The target was an outer membrane protein with a beta-barrel domain, from Gammaproteobacteria.

Target sequence: MKLKTTALLLAFVLSTSAIANDTYFGINYLATDVDFGFVSVNPSAIETKYGGFVGNNVAIEGRAGFGLTDDSVNGVDVEVDSILGIYAVYNFQPKGNFNPYALIGYTRGELSTSSSFGSESESENDVSFGFGADFSISDSSAFNIEWIQYIDKSGGEVTGFSAGMVWKF

Starting minibinder sequence: DDDDEEDEGDSEAAKALKKFRRQLKRHLKMLDKEYEKQMEELEEEAKEDGGEAEEDMALLRRMYLFFRKQLVALIEFAEELIAAQ

Folding the sequences together gives this model.
Amino acid sequence: MKLKTTALLLAFVLSTSAIANDTYFGINYLATDVDFGFVSVNPSAIETKYGGFVGNNVAIEGRAGFGLTDDSVNGVDVEVDSILGIYAVYNFQPKGNFNPYALIGYTRGELSTSSSFGSESESENDVSFGFGADFSISDSSAFNIEWIQYIDKSGGEVTGFSAGMVWKF
Amino acid sequence: DDDDEEDEGDSEAAKALKKFRRQLKRHLKMLDKEYEKQMEELEEEAKEDGGEAEEDMALLRRMYLFFRKQLVALIEFAEELIAAQ
């Protein structure tokens, strides 16, 4: 009813994604590292993944991340507003219990900074790359860990380490 | 805008992006349909158990809006990438 209904709805919504076989959905906690050169901050986010295989080992995957916690340096708060991306993911063992993978793609990141002098937001796009692994828990679920470089520009570098769950359909 | 038929002249990347965008749009349509169905079921329960059903309806709406916002954002991003091809 309360919690059961909500959990069943989530599972049902994910399962009705039968628009293509071999699709998956994931949710990760994302610890970002935003490196401005002399100083860096580590805001966190929730990141969701929507993927579908287009071959035996290759998936196309979209991600959307939204800030969960900010971080501060020298009186300046930094928050992830959004991280959007689309990636090609090469899975070394897509049907294995241990599936390491590598990815490349394109990310648009939006950050906000705020201080006593005001606030500002910044948007950057870049080519991204990363790697991670899935550890199967059941025939249809896995634990995931990943590292990714989202953006690397002269004004700053955004990387992330994430962990979470993936559900397969 | 998106009668997405893959063109013989499209790159492999454009073909994959268009296919993925179609998948996302179908996900969005099915998410909307399932939300309406589940909400109707909760509304029937509310006639007998208003307090608990209303709490469940509020949670369902929050989850739906969260996932819907993400799918819409991804569809728009895929469209931007396709247009840049």

All structures and binding effects described here were computed, not measured.

## Variant 1: L42V

L42, in the binder's first helix, had no lasting contact with the target. According to the prediction, L42V made the binder about as good at holding the target as before. Valine made no steady contact either, which probably explained the tolerance. The starting sequence remained the working design, to be displaced only by a variant with better predicted binding.

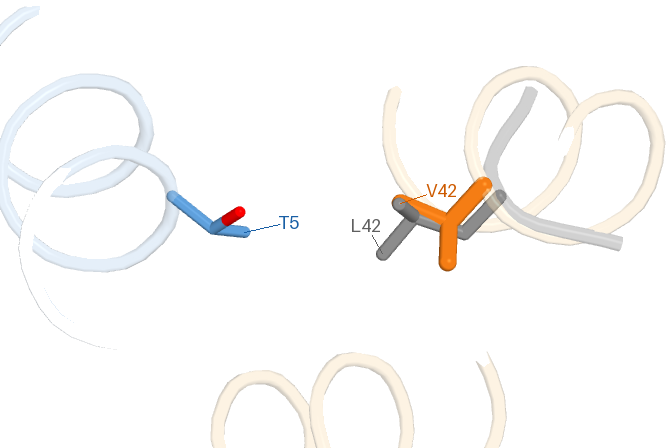
L42V near target T5, with the old side chain in gray, the new one in orange and the target in blue. Only one of the repeated predictions is pictured each time, with dashes for its possible hydrogen bonds; the description keeps to bonds found in a majority of the models.

## Variant 2: E52N+L74T

In the binder's second helix, E52 had no steady partner, while L74 lay against target Y50, G62 and R63. The predicted affinity of E52N+L74T came out behind that of the working design. Threonine kept only target G62, and binder R26 lost target I19, although binder F20 and F77 gained target G51 and T107, respectively. A small polar side chain probably covered the strand surface less well than leucine, but the two replacements were not tested separately.

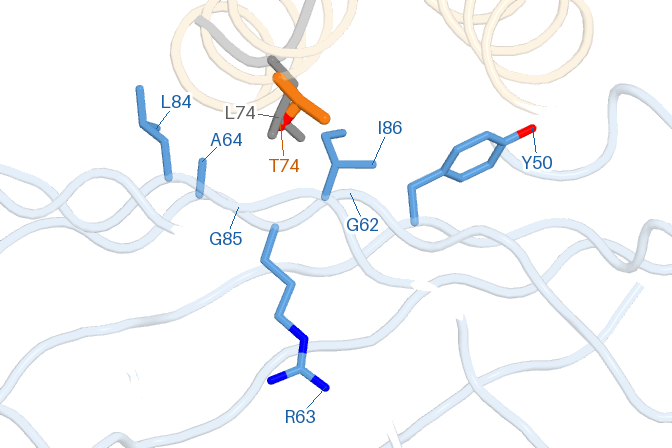
L74T with target Y50, G62, R63 and neighboring residues.

## Variant 3: D56E

Binder D56, in the second helix, only grazed target M1. With D56E, predicted binding showed no clear movement in either direction. The longer acid brushed target T5 and L8, and the binder's first helix gained contacts with target F12 and T16. These additions brought no evident benefit, and the replacement was not kept.

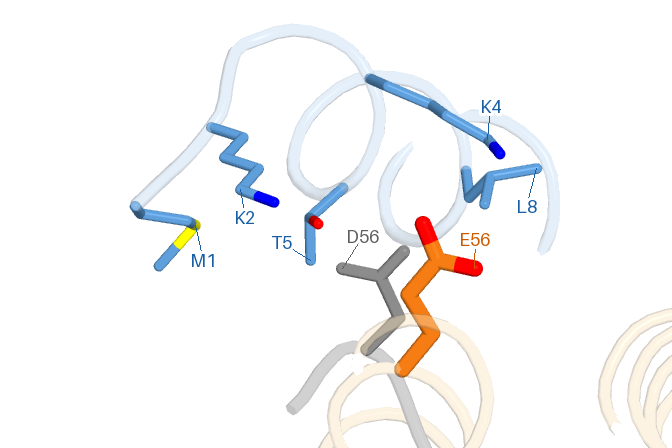
D56E with target M1, K2, K4, T5 and L8.

## Variant 4: L74Q+F77S

Binder L74 covered target Y50, G62 and R63, and one helical turn along, F77 rested on target L84, G85, I86, Y106 and R108. The model estimated that L74Q+F77S greatly diminished binding. The binder could not be placed reliably, so there were no new contacts to interpret. Making both side chains polar probably removed a central hydrophobic patch, though the share of each replacement was unknown.

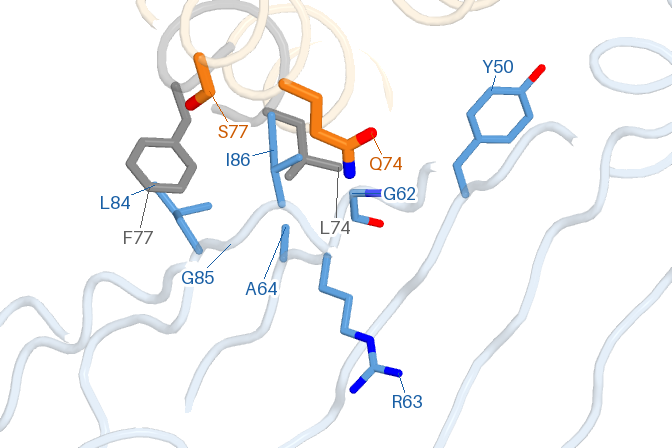
L74Q+F77S with target Y50, G62 to A64 and L84 to I86.

## Variant 5: F66L

The binder's F66, in the second helix, leaned on target T48. F66L was predicted to be unfavorable for binding. Leucine found no steady partner, suggesting that hydrophobic character alone was insufficient here and that the reach of the aromatic ring mattered.

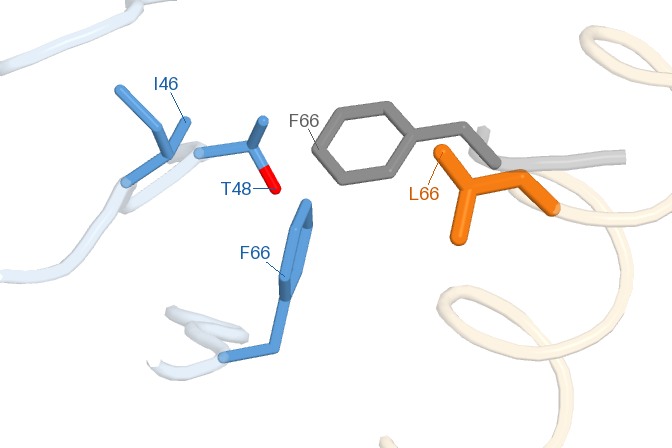
Binder F66L with target I46, T48 and the target's own F66.

## Variant 6: H27I

Binder H27, in the first helix, touched I19 in a target loop. According to the prediction, H27I made the binder worse at holding the target. Isoleucine touched the same residue, so the contacts did not explain the loss. The position may have preferred a polar side chain, or one without a branch next to the backbone.

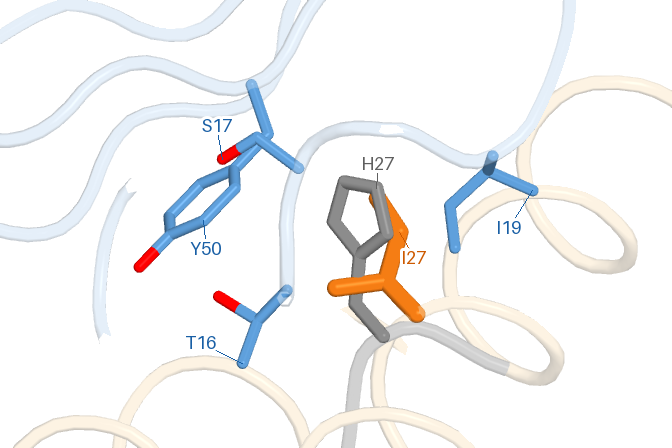
H27I with target T16, S17, I19 and Y50.

## Variant 7: L42N

Binder L42, which lacked a steady partner, was this time exchanged for a polar residue. The computed affinity of L42N came out about even with the working design, which stayed unchanged. Asparagine skimmed target L8, binder D56 formed a hydrogen bond to target T5, and binder F67 reached target V13. Taken with the valine result, this suggested that position 42 contributed little.

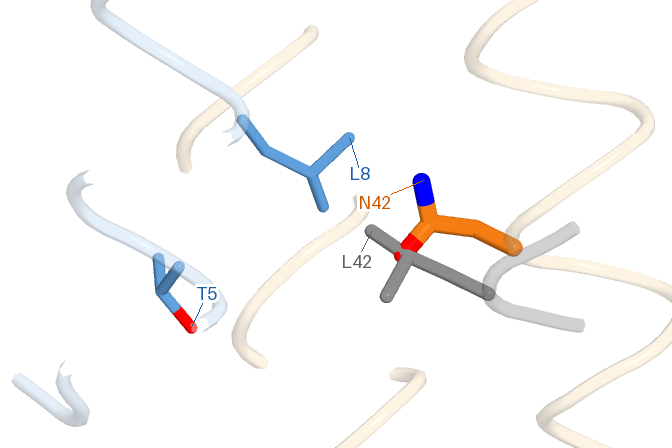
L42N with target T5 and L8.

## Variant 8: Q70S

Binder Q70, in the second helix, made a hydrogen bond to target T48 and lay against target T48, A64 and F66. With Q70S, predicted binding moved upward, and this variant became the working design.

Serine gave up those contacts and touched target Y50. Meanwhile, binder F66 reached target I46, and binder K69 reached target F66. The shorter side chain may have let its neighbors settle against the strands. A hydrogen bond can be worth little when its partners must shed water to form it.

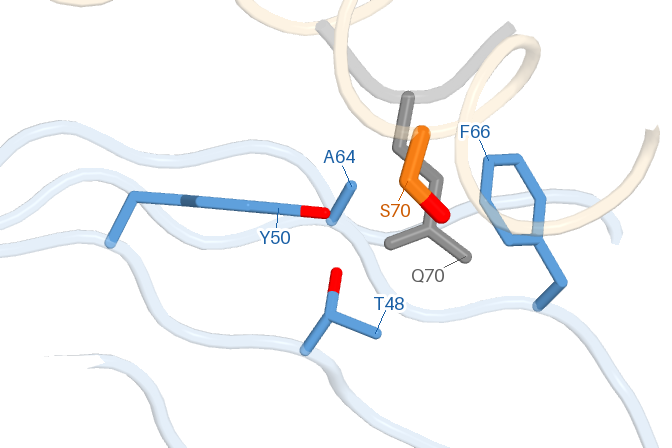
Q70S with target T48, Y50, A64 and F66.

## Variant 9: Q38A

Binder Q38, in the first helix, had no persistent contact with the target. The model estimated that Q38A diminished binding relative to the new working design. Alanine lightly brushed target F12, and binder F77 added target Y106 and T107. Nothing in these contacts accounted for the decline.

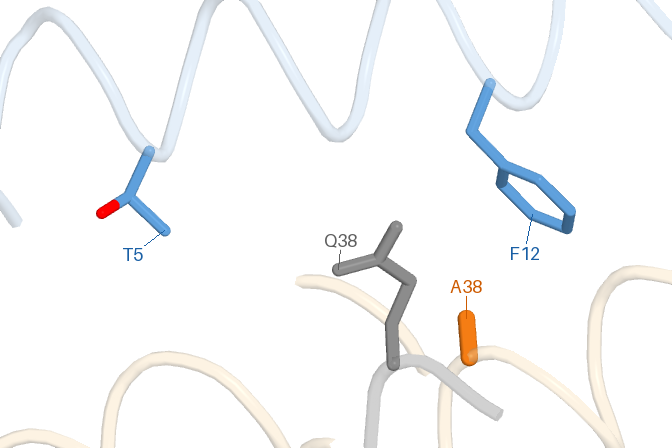
Q38A with target T5 and F12.

## Variant 10: D56L

In the working design, binder D56 made glancing contact with target M1, K2 and T5. D56L was computed to be strongly unfavorable for binding. Leucine nevertheless settled against target T5, and binder F77 gained target Y106. An acid may have suited this spot better because the target's amino-terminal segment carried positively charged lysines.

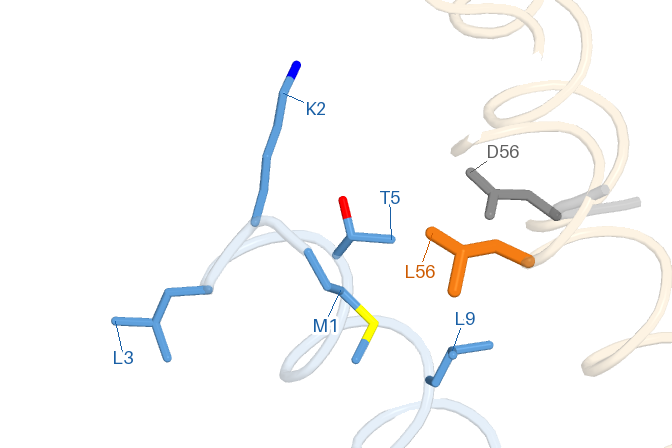
D56L with target M1, K2, L3, T5 and L9.

## Variant 11: K69I+F77L

Binder K69 lay against target F66, and binder F77 covered target L84, G85, I86 and R108. According to the prediction, K69I+F77L made the binder much worse at holding the target. Isoleucine had no steady partner, leucine exchanged target R108 for Y106, and binder S70 lost target Y50. New contacts elsewhere, with target T16 and L8, did not compensate. Losing the long lysine, the broad aromatic ring or both could have been responsible.

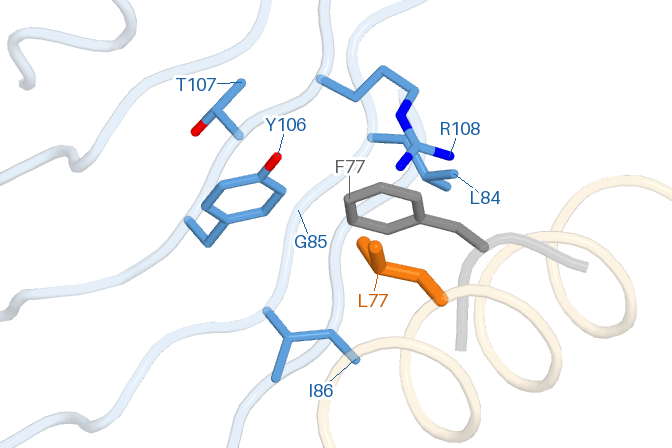
F77L with target L84 to I86 and Y106 to R108.

## Variant 12: E34A+L81H

Binder E34, in the first helix, touched target F12, while L81, near the end of the second, touched target I86 and Y106. The predicted affinity of E34A+L81H fell far behind that of the working design. Alanine lost target F12, and histidine retained only target Y106. Binder S70 also lost target Y50, although binder L74 gained target A64. The more polar histidine plausibly suited target I86 poorly, but its effect could not be separated from that of the alanine.

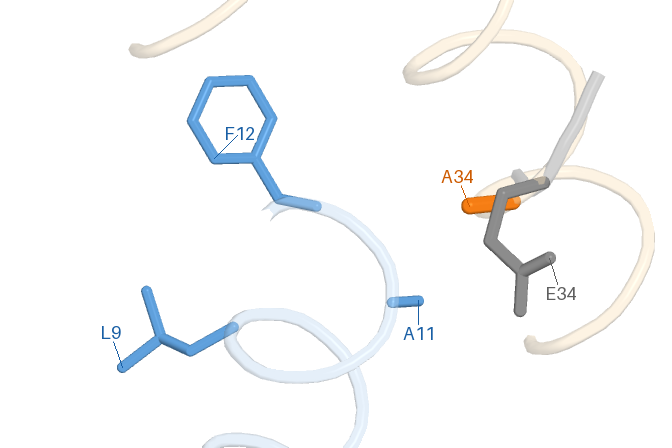
E34A with target L9, A11 and F12.

## Variant 13: L17V+K19A

In the binder's first helix, L17 rested on target I86 and K19 had no regular partner. With L17V+K19A, modelled binding moved downward. Valine only just reached target I86, alanine made no steady contact, and binder L42 picked up target L8. Looser packing by the shorter valine was a possible cause, though K19A may also have contributed.

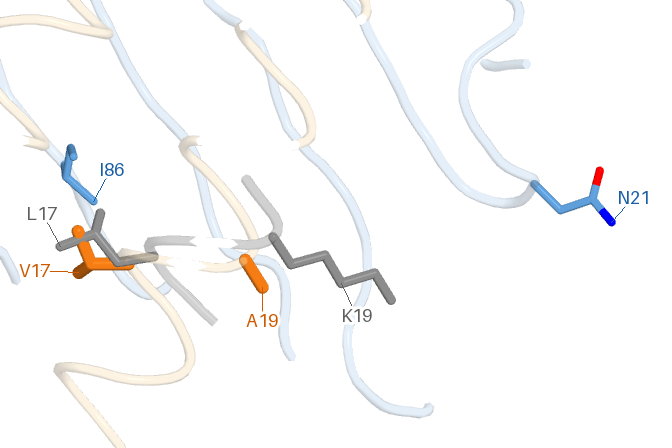
L17V+K19A with target N21 and I86.

## Variant 14: D56E

D56E was tried again, now alongside Q70S, where binder D56 grazed target M1, K2 and T5. The model estimated that binding was essentially unchanged, so aspartate stayed. Glutamate brushed target K4 and T5, and binder H27 gained a hydrogen bond to the backbone of target T16. Set beside the leucine result, the two glutamate results suggested that charge mattered more than length here.

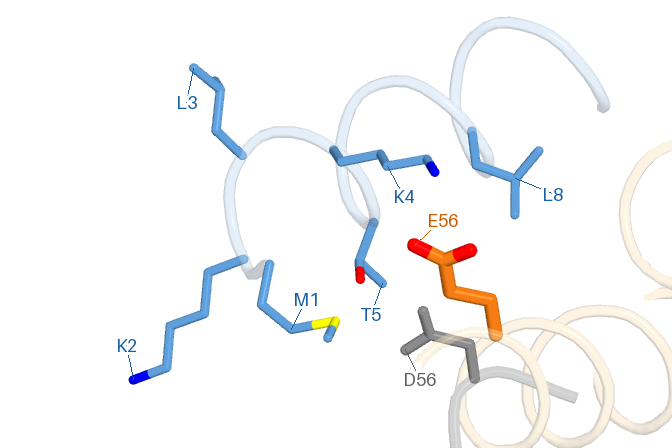
D56E with target M1 to T5 and L8.

## Variant 15: A16K+F77L

Binder A16, in the first helix, made slight contact with target I60, while binder F77 covered target L84, G85, I86 and R108. A16K+F77L was predicted to be highly unfavorable for binding. Lysine found no stable partner, leucine again traded target R108 for Y106, and binder S70 again lost target Y50. Two large declines sharing F77L pointed toward the aromatic ring, although that replacement was never tested alone.

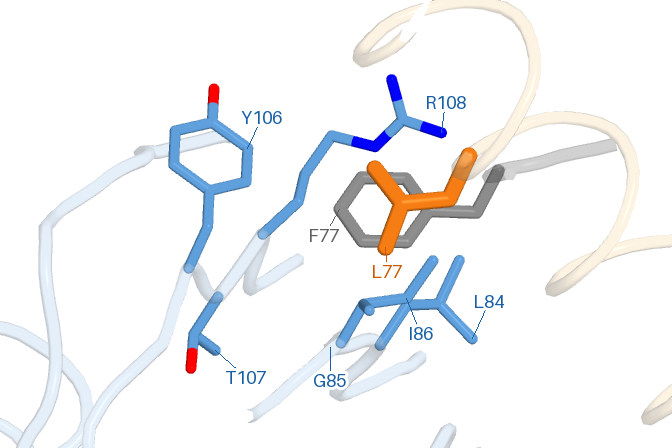
F77L with target L84, G85, I86, Y106, T107 and R108.

## Variant 16: L60F

Binder L60, in the second helix, was just within reach of target L9. According to the prediction, L60F left the binder not noticeably better or worse at holding the target, and it was not carried forward. Phenylalanine lay against target L9 and F12, so extra hydrophobic contact at this spot on the target's helix apparently added little.

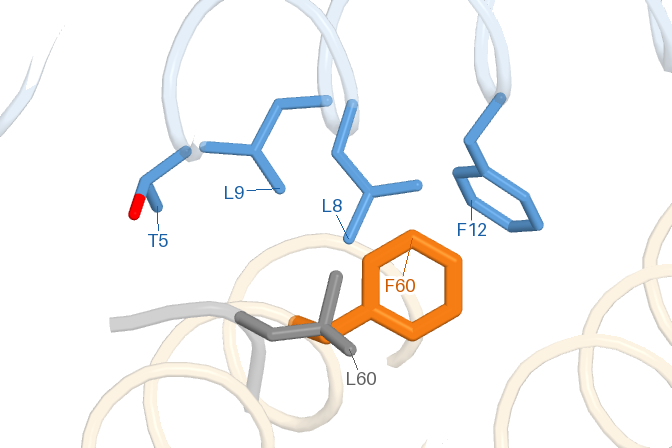
L60F with target T5, L8, L9 and F12.

## Variant 17: H27Q+A78L

In the working design, binder H27 touched target Y50, and A78, in the binder's second helix, grazed target I86. The predicted affinity of H27Q+A78L came out ahead, and both replacements joined Q70S in the working design.

Glutamine touched target I19, and leucine made firmer contact with target I86. Binder F20 reached target G51, whose backbone also formed a hydrogen bond with binder Q23. Binder L17 lost target I86, and binder S70 lost target Y50. Leucine may have filled space that alanine left empty while glutamine kept position 27 polar, but neither could be credited alone.

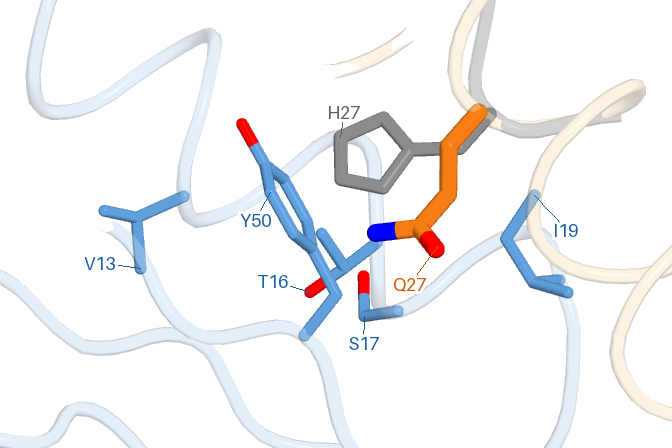
H27Q with target V13, T16, S17, I19 and Y50.

## Variant 18: L74I

Binder L74 now touched target G62 and R63. The model estimated that L74I boosted binding, and the replacement was kept. Isoleucine retained both contacts and added target Y50 and A64. Its shape probably fitted the shallow surface around the glycine better. Threonine, tried earlier in a pair, branched in the same way but was smaller and polar, so hydrophobic bulk seemed to matter too.

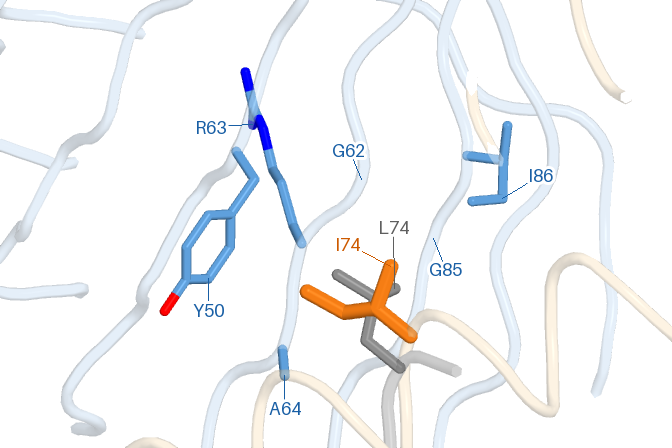
L74I with target Y50, G62, R63, A64, G85 and I86.

## The final design and the target's preferences

The best design overall carried H27Q+Q70S+L74I+A78L and was predicted to bind far better than the starting design.

Final sequence: DDDDEEDEGDSEAAKALKKFRRQLKRQLKMLDKEYEKQMEELEEEAKEDGGEAEEDMALLRRMYLFFRKSLVAIIEFLEELIAAQ

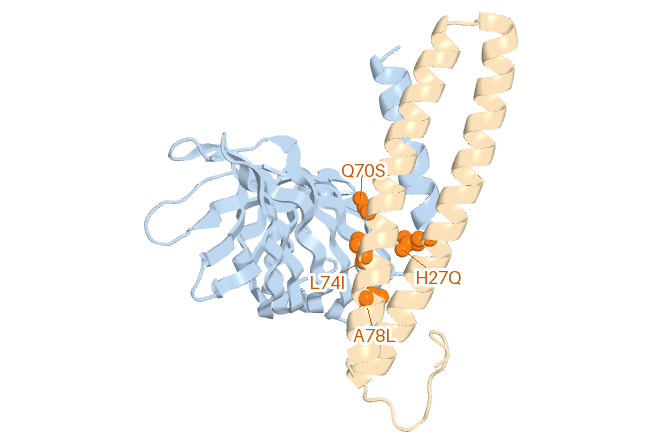
The final complex, with the target in pale blue, the binder in pale orange and the replaced side chains as orange spheres.

The predictions favored a hydrophobic binder face laid across the target's strands. At its center, binder I74 covered target Y50 and G62 to A64, while binder F77, L78 and L81 gathered around target I86. Aromatic rings were favored at binder position 66 and, on the evidence of paired replacements, at 77. Binder F20 and F67 made broad contacts and binder E80 formed a salt bridge with target R108, but these positions were never varied.

Around that face, the predictions favored a small serine at binder position 70, a polar residue at 27, where glutamine finally formed a hydrogen bond with target S17, and an acid at 56, beside target T5. Binder positions 42 and 60 tolerated the replacements tried.

The predictions disfavored isoleucine at binder position 27, alanine at 38 and leucine at 56 or 66. They also went against the pairs that shortened binder L17, removed the ring at 77, or put polar side chains at 74, 77 or 81.